An arginine on a loop of the target, a YfiR family protein from Methylococcales, stood out at this site, offering a positive charge beside a largely hydrophobic helical face. The binder was an antibody Fv. All structures and outcomes here were computed, and none was measured in an experiment.

Target: MRLLSTFDRLKPRLIALILAIGLGLDTSAASTANSEQAITVAFLYNFLKFTEWPEGTITGDLMLCVTNSAVFGEELDAISGRLAQNKTVHIKHIELGENTRECQLLFLPREEKPVRVREWLKNTASTTTLTVSNMGEFLDMGGMIVLIDDNSRLQFEVNLERVKSSGLRLSAQLLKIARDVRGKQ

Starting design: VH: EVQLVESGGGLVKPGGSLRLSCAASGFTFSSYWMSWVRQTPEKRLEWVATINDDGSEKYFPDSVQGRFTISRDNAKNSLYLQMNSLRAEDTAVYYCARSVMSNLTTLISSWGQGTTVTVSS VL: DIVMTQTPLSLSVTPGQPASISCKSSQSLPPLLGNYPINWYLQKPGQSPQLLIYLATFRLSGVPDRFSGSGSGTDFTLKISRVEAEDVGVYYCLQGLEYPLTFGGGTKVEIK

In silico complex, binder last:
């Protein structure tokens, strides 16, 4: 009988769906999808705390600019409005072609295409913007700080010559914990 | 959606052995460190084991060192805990968990539903 | 081993009132760049633990802003500014500095 067989199939599927929903429907997105991004956000905040920009180049709050905002869901909320160096951190989602002059830090996610990353680096080359990415080749492209996995441990490396050439200074505390510092002398 | 599903729990006599399994899905399993954490009947949480991404590094507390072995099969997205010489104090719910490693902290982020191990005469 | 001591063991709260949970480590936890390796979890009834706060002060995305973490040295605190029914469960702190990783003993939060 068609109705009975359909009803029997639906009941087992409903039970399995309820159990799967109960198992997988912990609606706390906080516990599952974004842990690497959470640690990345903590590193970005530390870079804002431990970088010195040239005198007179910060005219207000500290601007953390991030490209490709779909990569960072709500994780940036953890540091938005927090203090770094007695200035309020603001998050700005920025698109290619926008002015980067007001950005103290520009984060370029690894999901960016390399050609776009090179364009961003070209556009910031004459500025005092700290450039940060988790794209593995970022320092070779002329970036300043790269977040990397070393044996699946999240760490960072610095191109200190590039940092200094922009008039920026990184604290000794920050440099001591970098996995590698290019141009240290 | 990250999913971690434990299996292999049960009742075992003191001195016995059990092998726990954890099936992982919804993320690139081979890129993450994995951990086992147990919850005792008294509701205490105890870290039990951690394994790095390729299985070359393994860490244990003294309470299980030499009795428990952790392993992974990255081709099958599976994590394992081999428990030998079981004792009554090993009775717990065992959770499989995904770990995020950094020099800032070790973070145990995503947890499975757990599988119950009871060690009793 | 670093021992994590939580107080109180149990807390009964009228809805809408604040709650405060203490976690103390047996030794000073050295910060890295001002970040303490203390992570806070909530286990709701019948569920697995879920991460709320990492590095003592950072809220994981999706966690309501009524949760806040603070502390330094050996003394760390989780605060809930206005407890809601969904906040019921057992709260744990974890030190993520060194192996063996160690949890606090837990704090059960209930609604009066």
């Amino acid at each position: 009988m068609r109705l009975l067989s359909t009803f029997d199939r639906l009941k087992p599927r409903l039970i399995a769906l309820i159990l799967a929903i109960g198992l997988g429907l912990d609606t706390s997105a906080a516990s599952t999808a974004n842990s690497e991004q959470a640690i990345t956000v903590a590193f970005l905040y530390n870079f804002l705390k431990f970088t010195e920009w040239p005198e007179g180049t910060i005219t207000g709050d500290l601007m953390l600019c991030v490209t490709n905002s779909a990569v960072f869901g709500e994780e940036l909320d953890a540091i938005s409005g927090r203090l770094a160096q007695n200035k309020t951190v603001h998050i700005k989602h920025i698109e290619l072609g926008e002015n980067t002059r007001e950005c103290q830090l520009l984060f370029l996610p690894r999901e960016e295409k390399p050609v776009r990353v090179r364009e961003w680096l070209k556009n910031t080359a004459s500025t005092t913007t700290l450039t940060v990415s988790n794209m593995g080749e970022f320092l070779d492209m002329g970036g300043m700080i790269v977040l990397i996995d070393d044996n699946s441990r999240l760490q960072f490396e610095v191109n200190l010559e590039r940092v200094k050439s922009s008039g920026l200074r990184l604290s000794a505390q920050l440099l001591k914990i970098a996995r590698d510092v290019r141009g240290k002398q | 959606e990250v999913q971690l599903v434990e299996s292999g729990g049960g009742l075992v006599k003191p001195g016995g052995s059990l092998r726990l399994s954890c099936a992982a899905s919804g993320f690139t399993f081979s890129s993450y460190w994995m951990s086992w954490v147990r919850q005792t009947p008294e509701k205490r949480l105890e870290w039990v084991a951690t394994i790095n991404d390729d299985g070359s590094e393994k860490y244990f507390p003294d309470s299980v060192q030499g009795r428990f072995t952790i392993s992974r099969d990255n081709a099958k997205n599976s994590l394992y805990l081999q428990m030998n010489s079981l004792r009554a104090e090993d009775t717990a719910v065992y959770y499989c968990a995904r770990s995020v490693m950094s020099n800032l902290t070790t973070l145990i982020s995503s947890w499975g539903q757990g599988t119950t191990v009871t060690v009793s005469s | 081993d670093i021992v994590m001591t939580q107080t109180p063991l149990s807390l009964s709260v009228t809805p809408g009132q604040p709650a405060s949970i203490s976690c103390k480590s047996s030794q000073s936890l050295p910060p890295l760049l001002g970040n303490y390796p203390i992570n806070w979890y909530l286990q709701k009834p019948g569920q697995s633990p879920q991460l709320l706060i990492y590095l003592a002060t950072f809220r994981l995305s999706g966690v309501p802003d009524r949760f806040s973490g603070s502390g330094s040295g050996t003394d760390f605190t989780l605060k809930i500014s206005r407890v809601e029914a969904e906040d019921v469960g057992v709260y744990y702190c974890l030190q993520g500095l060194e192996y063996p990783l160690t949890f606090g003993g837990g704090t059960k939060v209930e609604i009066k």

Numbering is sequential along each chain. H: and L: mark the binder's heavy and light chains, and unprefixed residues belong to the target. At the start, that arginine, R153, paired with H:E57, while CDR-H3 reached L154, F43 and I39. CDR-L1 lay near N46 and F50, and CDR-L2 near Y45 and R82. Each round mutated the working design, the best one so far, and was compared with it.

In round 1, H:N103W/L:S61F was predicted to be neutral for binding. The CDR-H3 asparagine had only grazed the target, whereas tryptophan packed against F43, F156 and I177. In CDR-L2, phenylalanine lay against E74 and E75 as serine had, and those acidic neighbours probably offered a ring little. The added bulk brought no net benefit, so the starting design stayed.

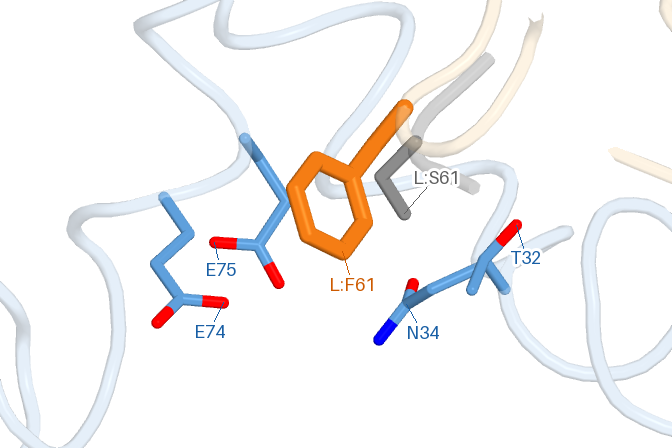
L:S61F near E74 and E75, with the old side chain in gray, the new one in orange and target residues in blue. Each close-up shows one of several predicted models, with close polar atoms joined by dashes; a bond that most other predictions lack is treated as absent in the text.

With H:M101Q/L:N35L installed in round 2, the Fv was modelled as an equivalent binder. Glutamine kept methionine's packing on R153 and its main-chain hydrogen bond to L154, which needs no particular side chain. In CDR-L1, leucine traded a hydrogen bond to N46 for packing on it. Neither mutation was kept.

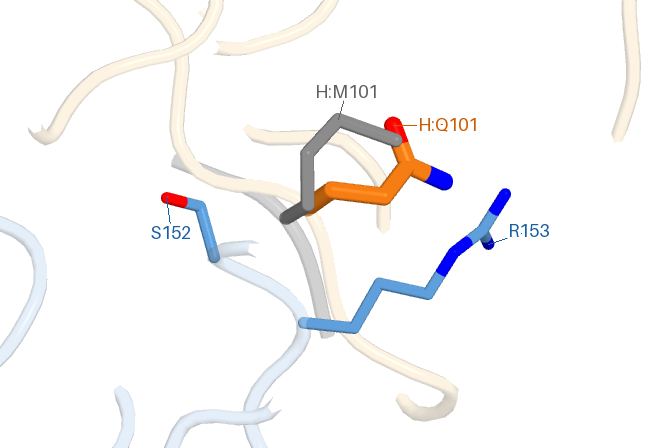
H:M101Q beside S152 and R153.

Round 3's H:N103T/L:L60F variant was predicted to bind more tightly than the working design. Threonine packed on F43 and hydrogen-bonded to the L154 backbone, where asparagine had made only glancing contact. In CDR-L2, a similarly peripheral leucine became a ring resting on A33, S35 and A38, small residues that leave room for one. The pose shifted and further contacts formed. Either mutation could have driven the gain, and both were carried forward.

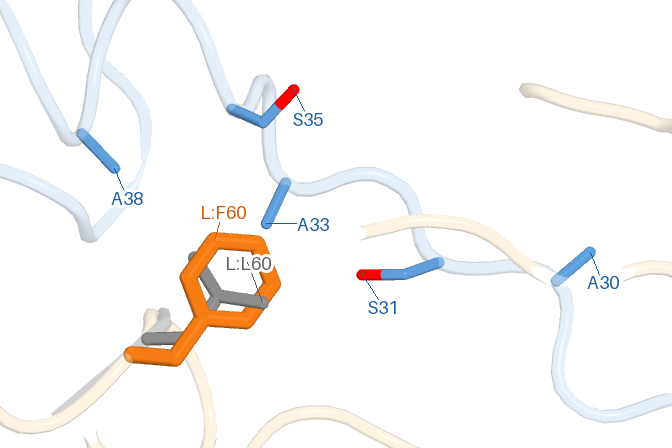
L:L60F with A33, S35 and A38.

With H:W33E/L:F58G in round 4, predicted binding came out far weaker. The CDR-H1 tryptophan had packed on S152 and R153 and hydrogen-bonded to the N151 backbone, but glutamate merely brushed S152. Glycine gave up the CDR-L2 ring's packing on A42, Y45, I79 and R82, and the pose moved. Losing both aromatic surfaces probably explained the drop, though their shares could not be separated. The pair was discarded.

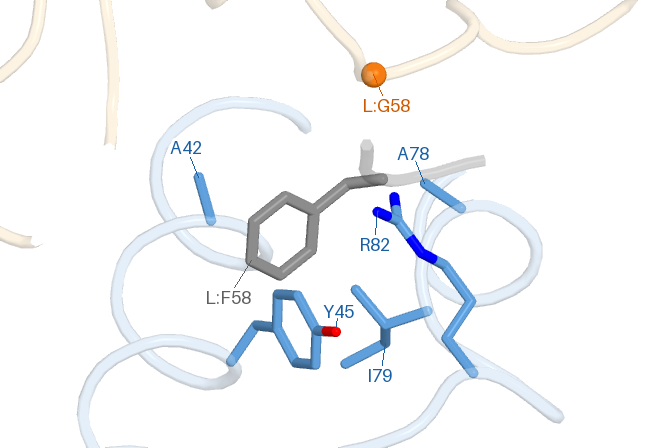
L:F58G near A42, Y45, I79 and R82.

Swapping in H:L104F in round 5 left the Fv a stronger predicted binder. Leucine at this CDR-H3 position had packed on A42 and F43, while phenylalanine packed on F43 and N46 in a shifted pose. The larger, flat side chain plausibly fitted better against the target's own ring. This mutation earned the credit alone and joined the working design.

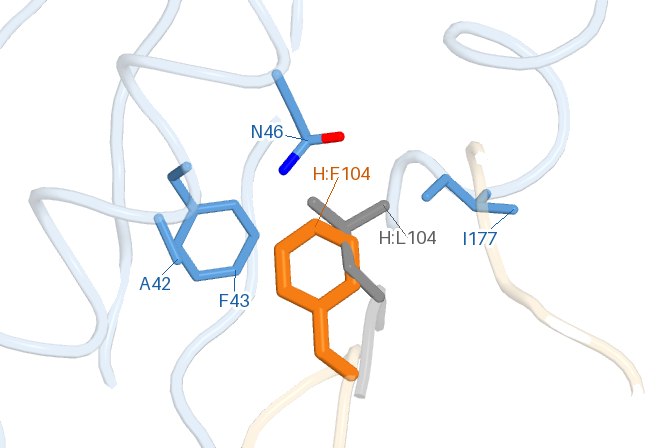
H:L104F among A42, F43 and N46.

In round 6, the binder carrying H:G26A/L:F58Y showed essentially no change in predicted affinity. Alanine in CDR-H1 just reached T32, where glycine had no steady contact. Tyrosine preserved the ring's packing on A42, Y45, A78 and I79 and added a hydrogen bond to N46, although L:T57 lost its backbone bond to R82 as the pose shifted. Either ring seemed acceptable, and the working design stood.

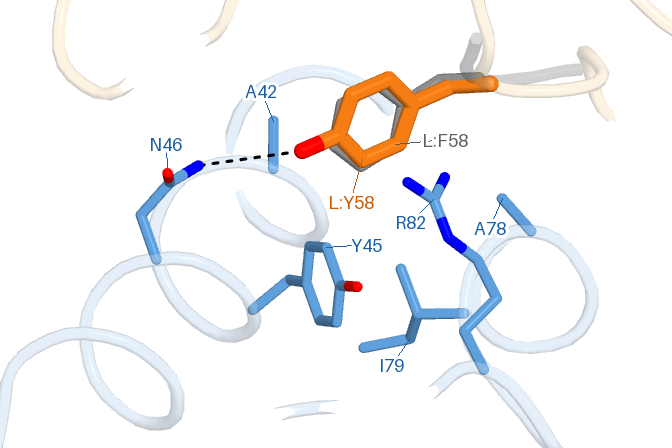
L:F58Y with A42, Y45, N46, A78 and I79.

H:D53N, in round 7, was predicted to be neutral. Despite a shift in pose, asparagine packed on S152 and hydrogen-bonded to it just as aspartate had. This CDR-H2 position apparently did not need its negative charge. The mutation was not adopted.

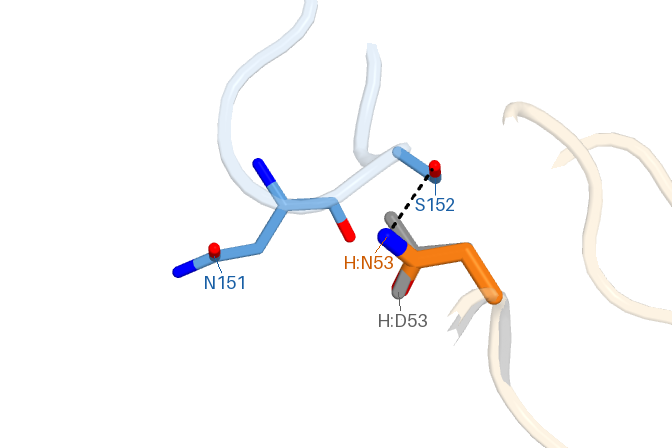
H:D53N beside N151 and S152, with the old binder laid onto the new pose.

With L:L33R in round 8, the Fv was predicted to be a far inferior binder. The CDR-L1 leucine had nestled among N46, F50, Q173, L174 and I177. The variant could not be placed on the target with confidence, so its contacts were unknown. A long, charged side chain presumably suited that mostly hydrophobic pocket poorly, and leucine stayed.

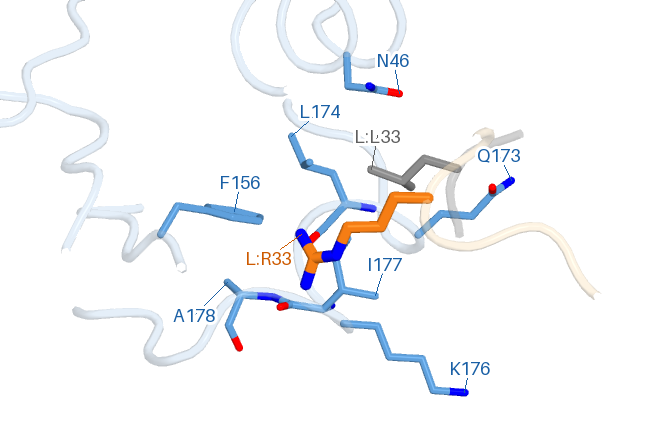
L:L33R near N46, Q173, L174 and I177, with the variant laid onto the earlier design's pose.

Round 9's H:M101E/L:G34E variant was expected to bind more tightly than the working design. Glutamate at H:101 kept the same contacts with R153 and L154 as methionine. In CDR-L1, glycine had made no steady contact, but its replacement formed a salt bridge with K49 and packed on F50. The pose shifted, and H:S102 regained packing on L154. The new charge pair was the likeliest explanation, though it was never tested alone. Both mutations were kept.

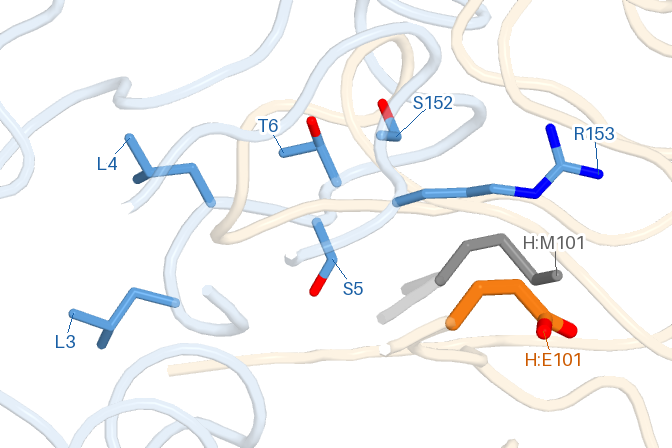
H:M101E beside S152 and R153.

With L:N35L/L:T57S in round 10, computed binding came out far weaker. Leucine again replaced the hydrogen bond to N46 with packing, while serine in CDR-L2 retained threonine's hydrogen bonds to R82. The pose moved and H:S102 came off L154. These modest changes did not explain so large a loss, especially as L:N35L had been part of a neutral pair earlier. The variant was dropped.

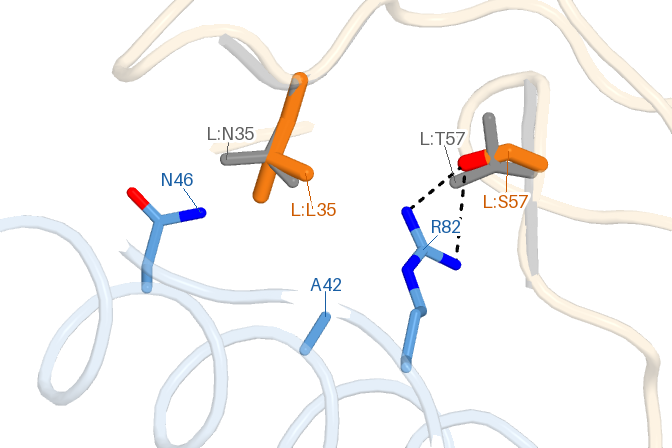
L:T57S and L:N35L near A42, N46 and R82, with the old binder laid onto the new pose.

Swapping in H:D53N/L:F60Y in round 11 left an equally good predicted binder. This time asparagine only packed on S152, without aspartate's hydrogen bond or its contact with N151. Tyrosine kept the ring against N34, S35 and A38, reached A33 and hydrogen-bonded to the S35 backbone. The effects may have been small or may have cancelled, and neither mutation was retained.

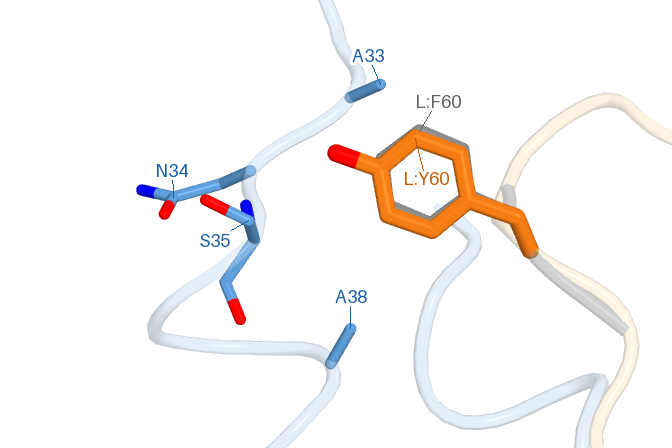
L:F60Y with A33, N34, S35 and A38.

In round 12, H:F104L/H:S109D brought a loss of predicted affinity. Leucine returned to A42 and F43 and gave up the ring's contact with N46. Aspartate, also in CDR-H3, preserved serine's hydrogen bond to S35 and added packing there, while CDR-L2 lost packing on A78 and E74. Undoing round 5 plausibly accounted for the decline, though aspartate may have contributed. The working design was unchanged.

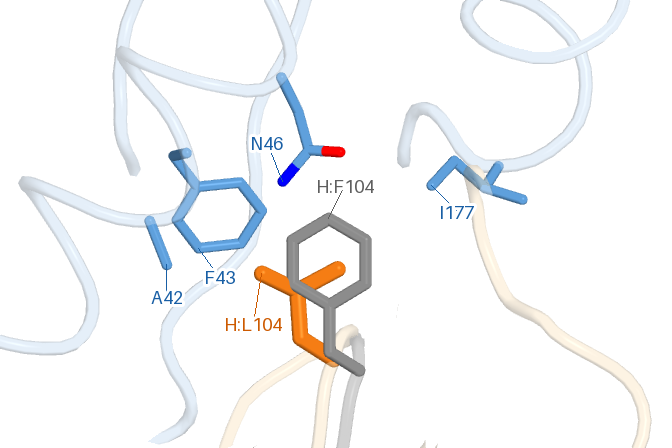
H:F104L among A42, F43 and N46.

H:F104L/L:L55D, in round 13, was predicted to be severely detrimental. No reliable pose emerged to compare with the old contacts, in which H:F104 packed on F43 and N46 and L:L55 of CDR-L2 skimmed A42. Since the same reversion had accompanied a smaller loss in round 12, suspicion fell on placing a carboxylate near a nonpolar helix face. Both mutations were rejected.

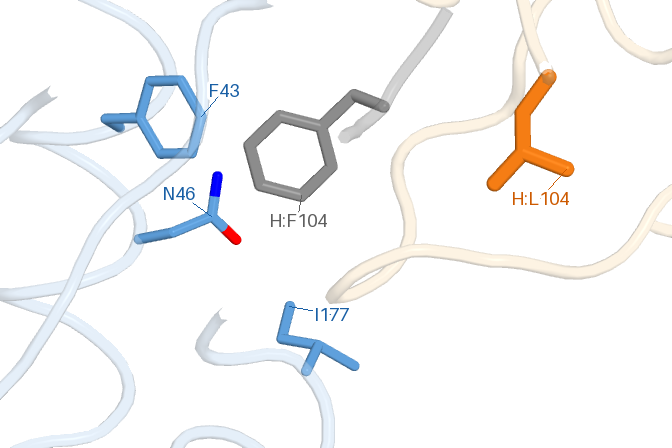
H:F104L near F43, N46 and I177, with the variant laid onto the earlier design's pose.

With L:N35L/L:Y36D installed in round 14, the Fv was modelled as an inferior binder. Leucine once more packed on N46 in place of a hydrogen bond, and H:F104 lost its contact with that residue, although the L:L33 backbone gained a bond to it. Neither tyrosine nor aspartate at L:36 touched the target steadily, so any effect there was probably indirect, perhaps through the shape of CDR-L1. The pair was set aside.

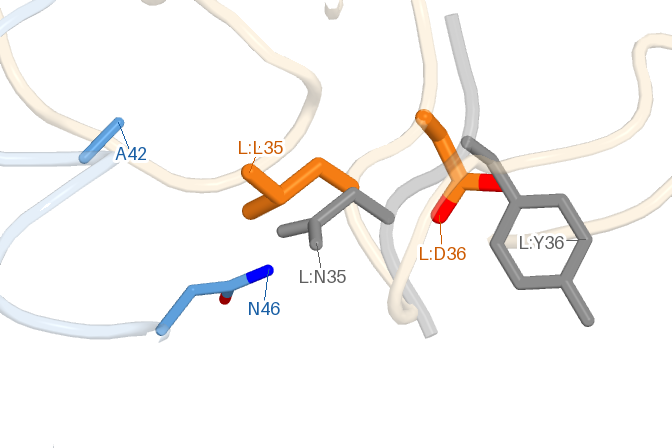
L:N35L and L:Y36D near A42 and N46.

Round 15's L:L33G variant was predicted to bind far less tightly than the working design. Glycine barely reached F50, abandoning leucine's packing on N46, F50, Q173, L174 and I177. Together with round 8, this suggested that the pocket needed filling, and with something nonpolar. Leucine was retained.

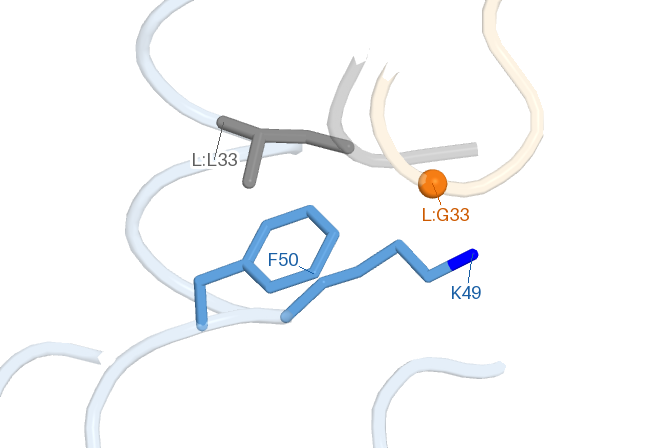
L:L33G near K49 and F50, with the old binder laid onto the new pose.

The best design overall came from round 9 and carried H:M101E/H:N103T/H:L104F/L:G34E/L:L60F. It was predicted to bind far better than the start, with a confidently modelled interface.

Final design: VH: EVQLVESGGGLVKPGGSLRLSCAASGFTFSSYWMSWVRQTPEKRLEWVATINDDGSEKYFPDSVQGRFTISRDNAKNSLYLQMNSLRAEDTAVYYCARSVESTFTTLISSWGQGTTVTVSS VL: DIVMTQTPLSLSVTPGQPASISCKSSQSLPPLLENYPINWYLQKPGQSPQLLIYLATFRFSGVPDRFSGSGSGTDFTLKISRVEAEDVGVYYCLQGLEYPLTFGGGTKVEIK

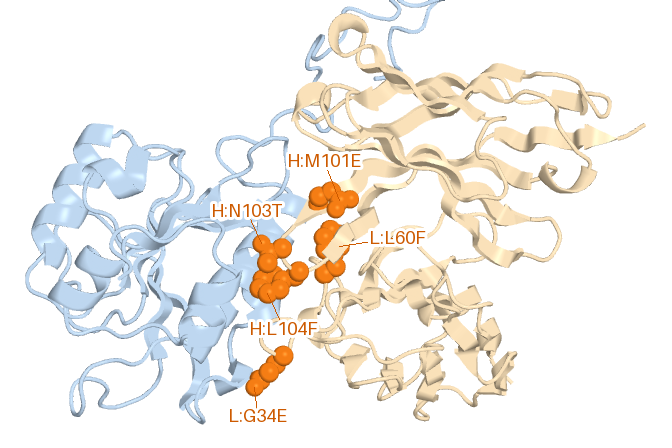
The whole final complex, with the target in pale blue, the binder in pale orange and side chains that differ from the start as orange spheres.

For this target, the predictions most clearly favored leucine at L:33, in the pocket lined by F50, L174 and I177, and phenylalanine at H:104, against F43 and N46. Evidence from paired mutations also supported tryptophan at H:33 on the loop bearing R153, and phenylalanine or tyrosine at both L:58, by Y45 and I79, and L:60, by S35 and A38. Among polar contacts, the preferred designs had threonine at H:103 bonding to the L154 backbone and glutamate at L:34 facing K49. The salt bridge from H:E57 to R153 persisted but was never probed.

H:53 tolerated asparagine and H:101 accepted several long side chains, while extra bulk at H:103 and L:61 together gained nothing. The predictions argued against charging or emptying the L:33 pocket and against stripping the rings from H:33 and L:58 together. Less certainly, they disfavored an acid at L:55 and combining L:N35L with L:T57S or L:Y36D.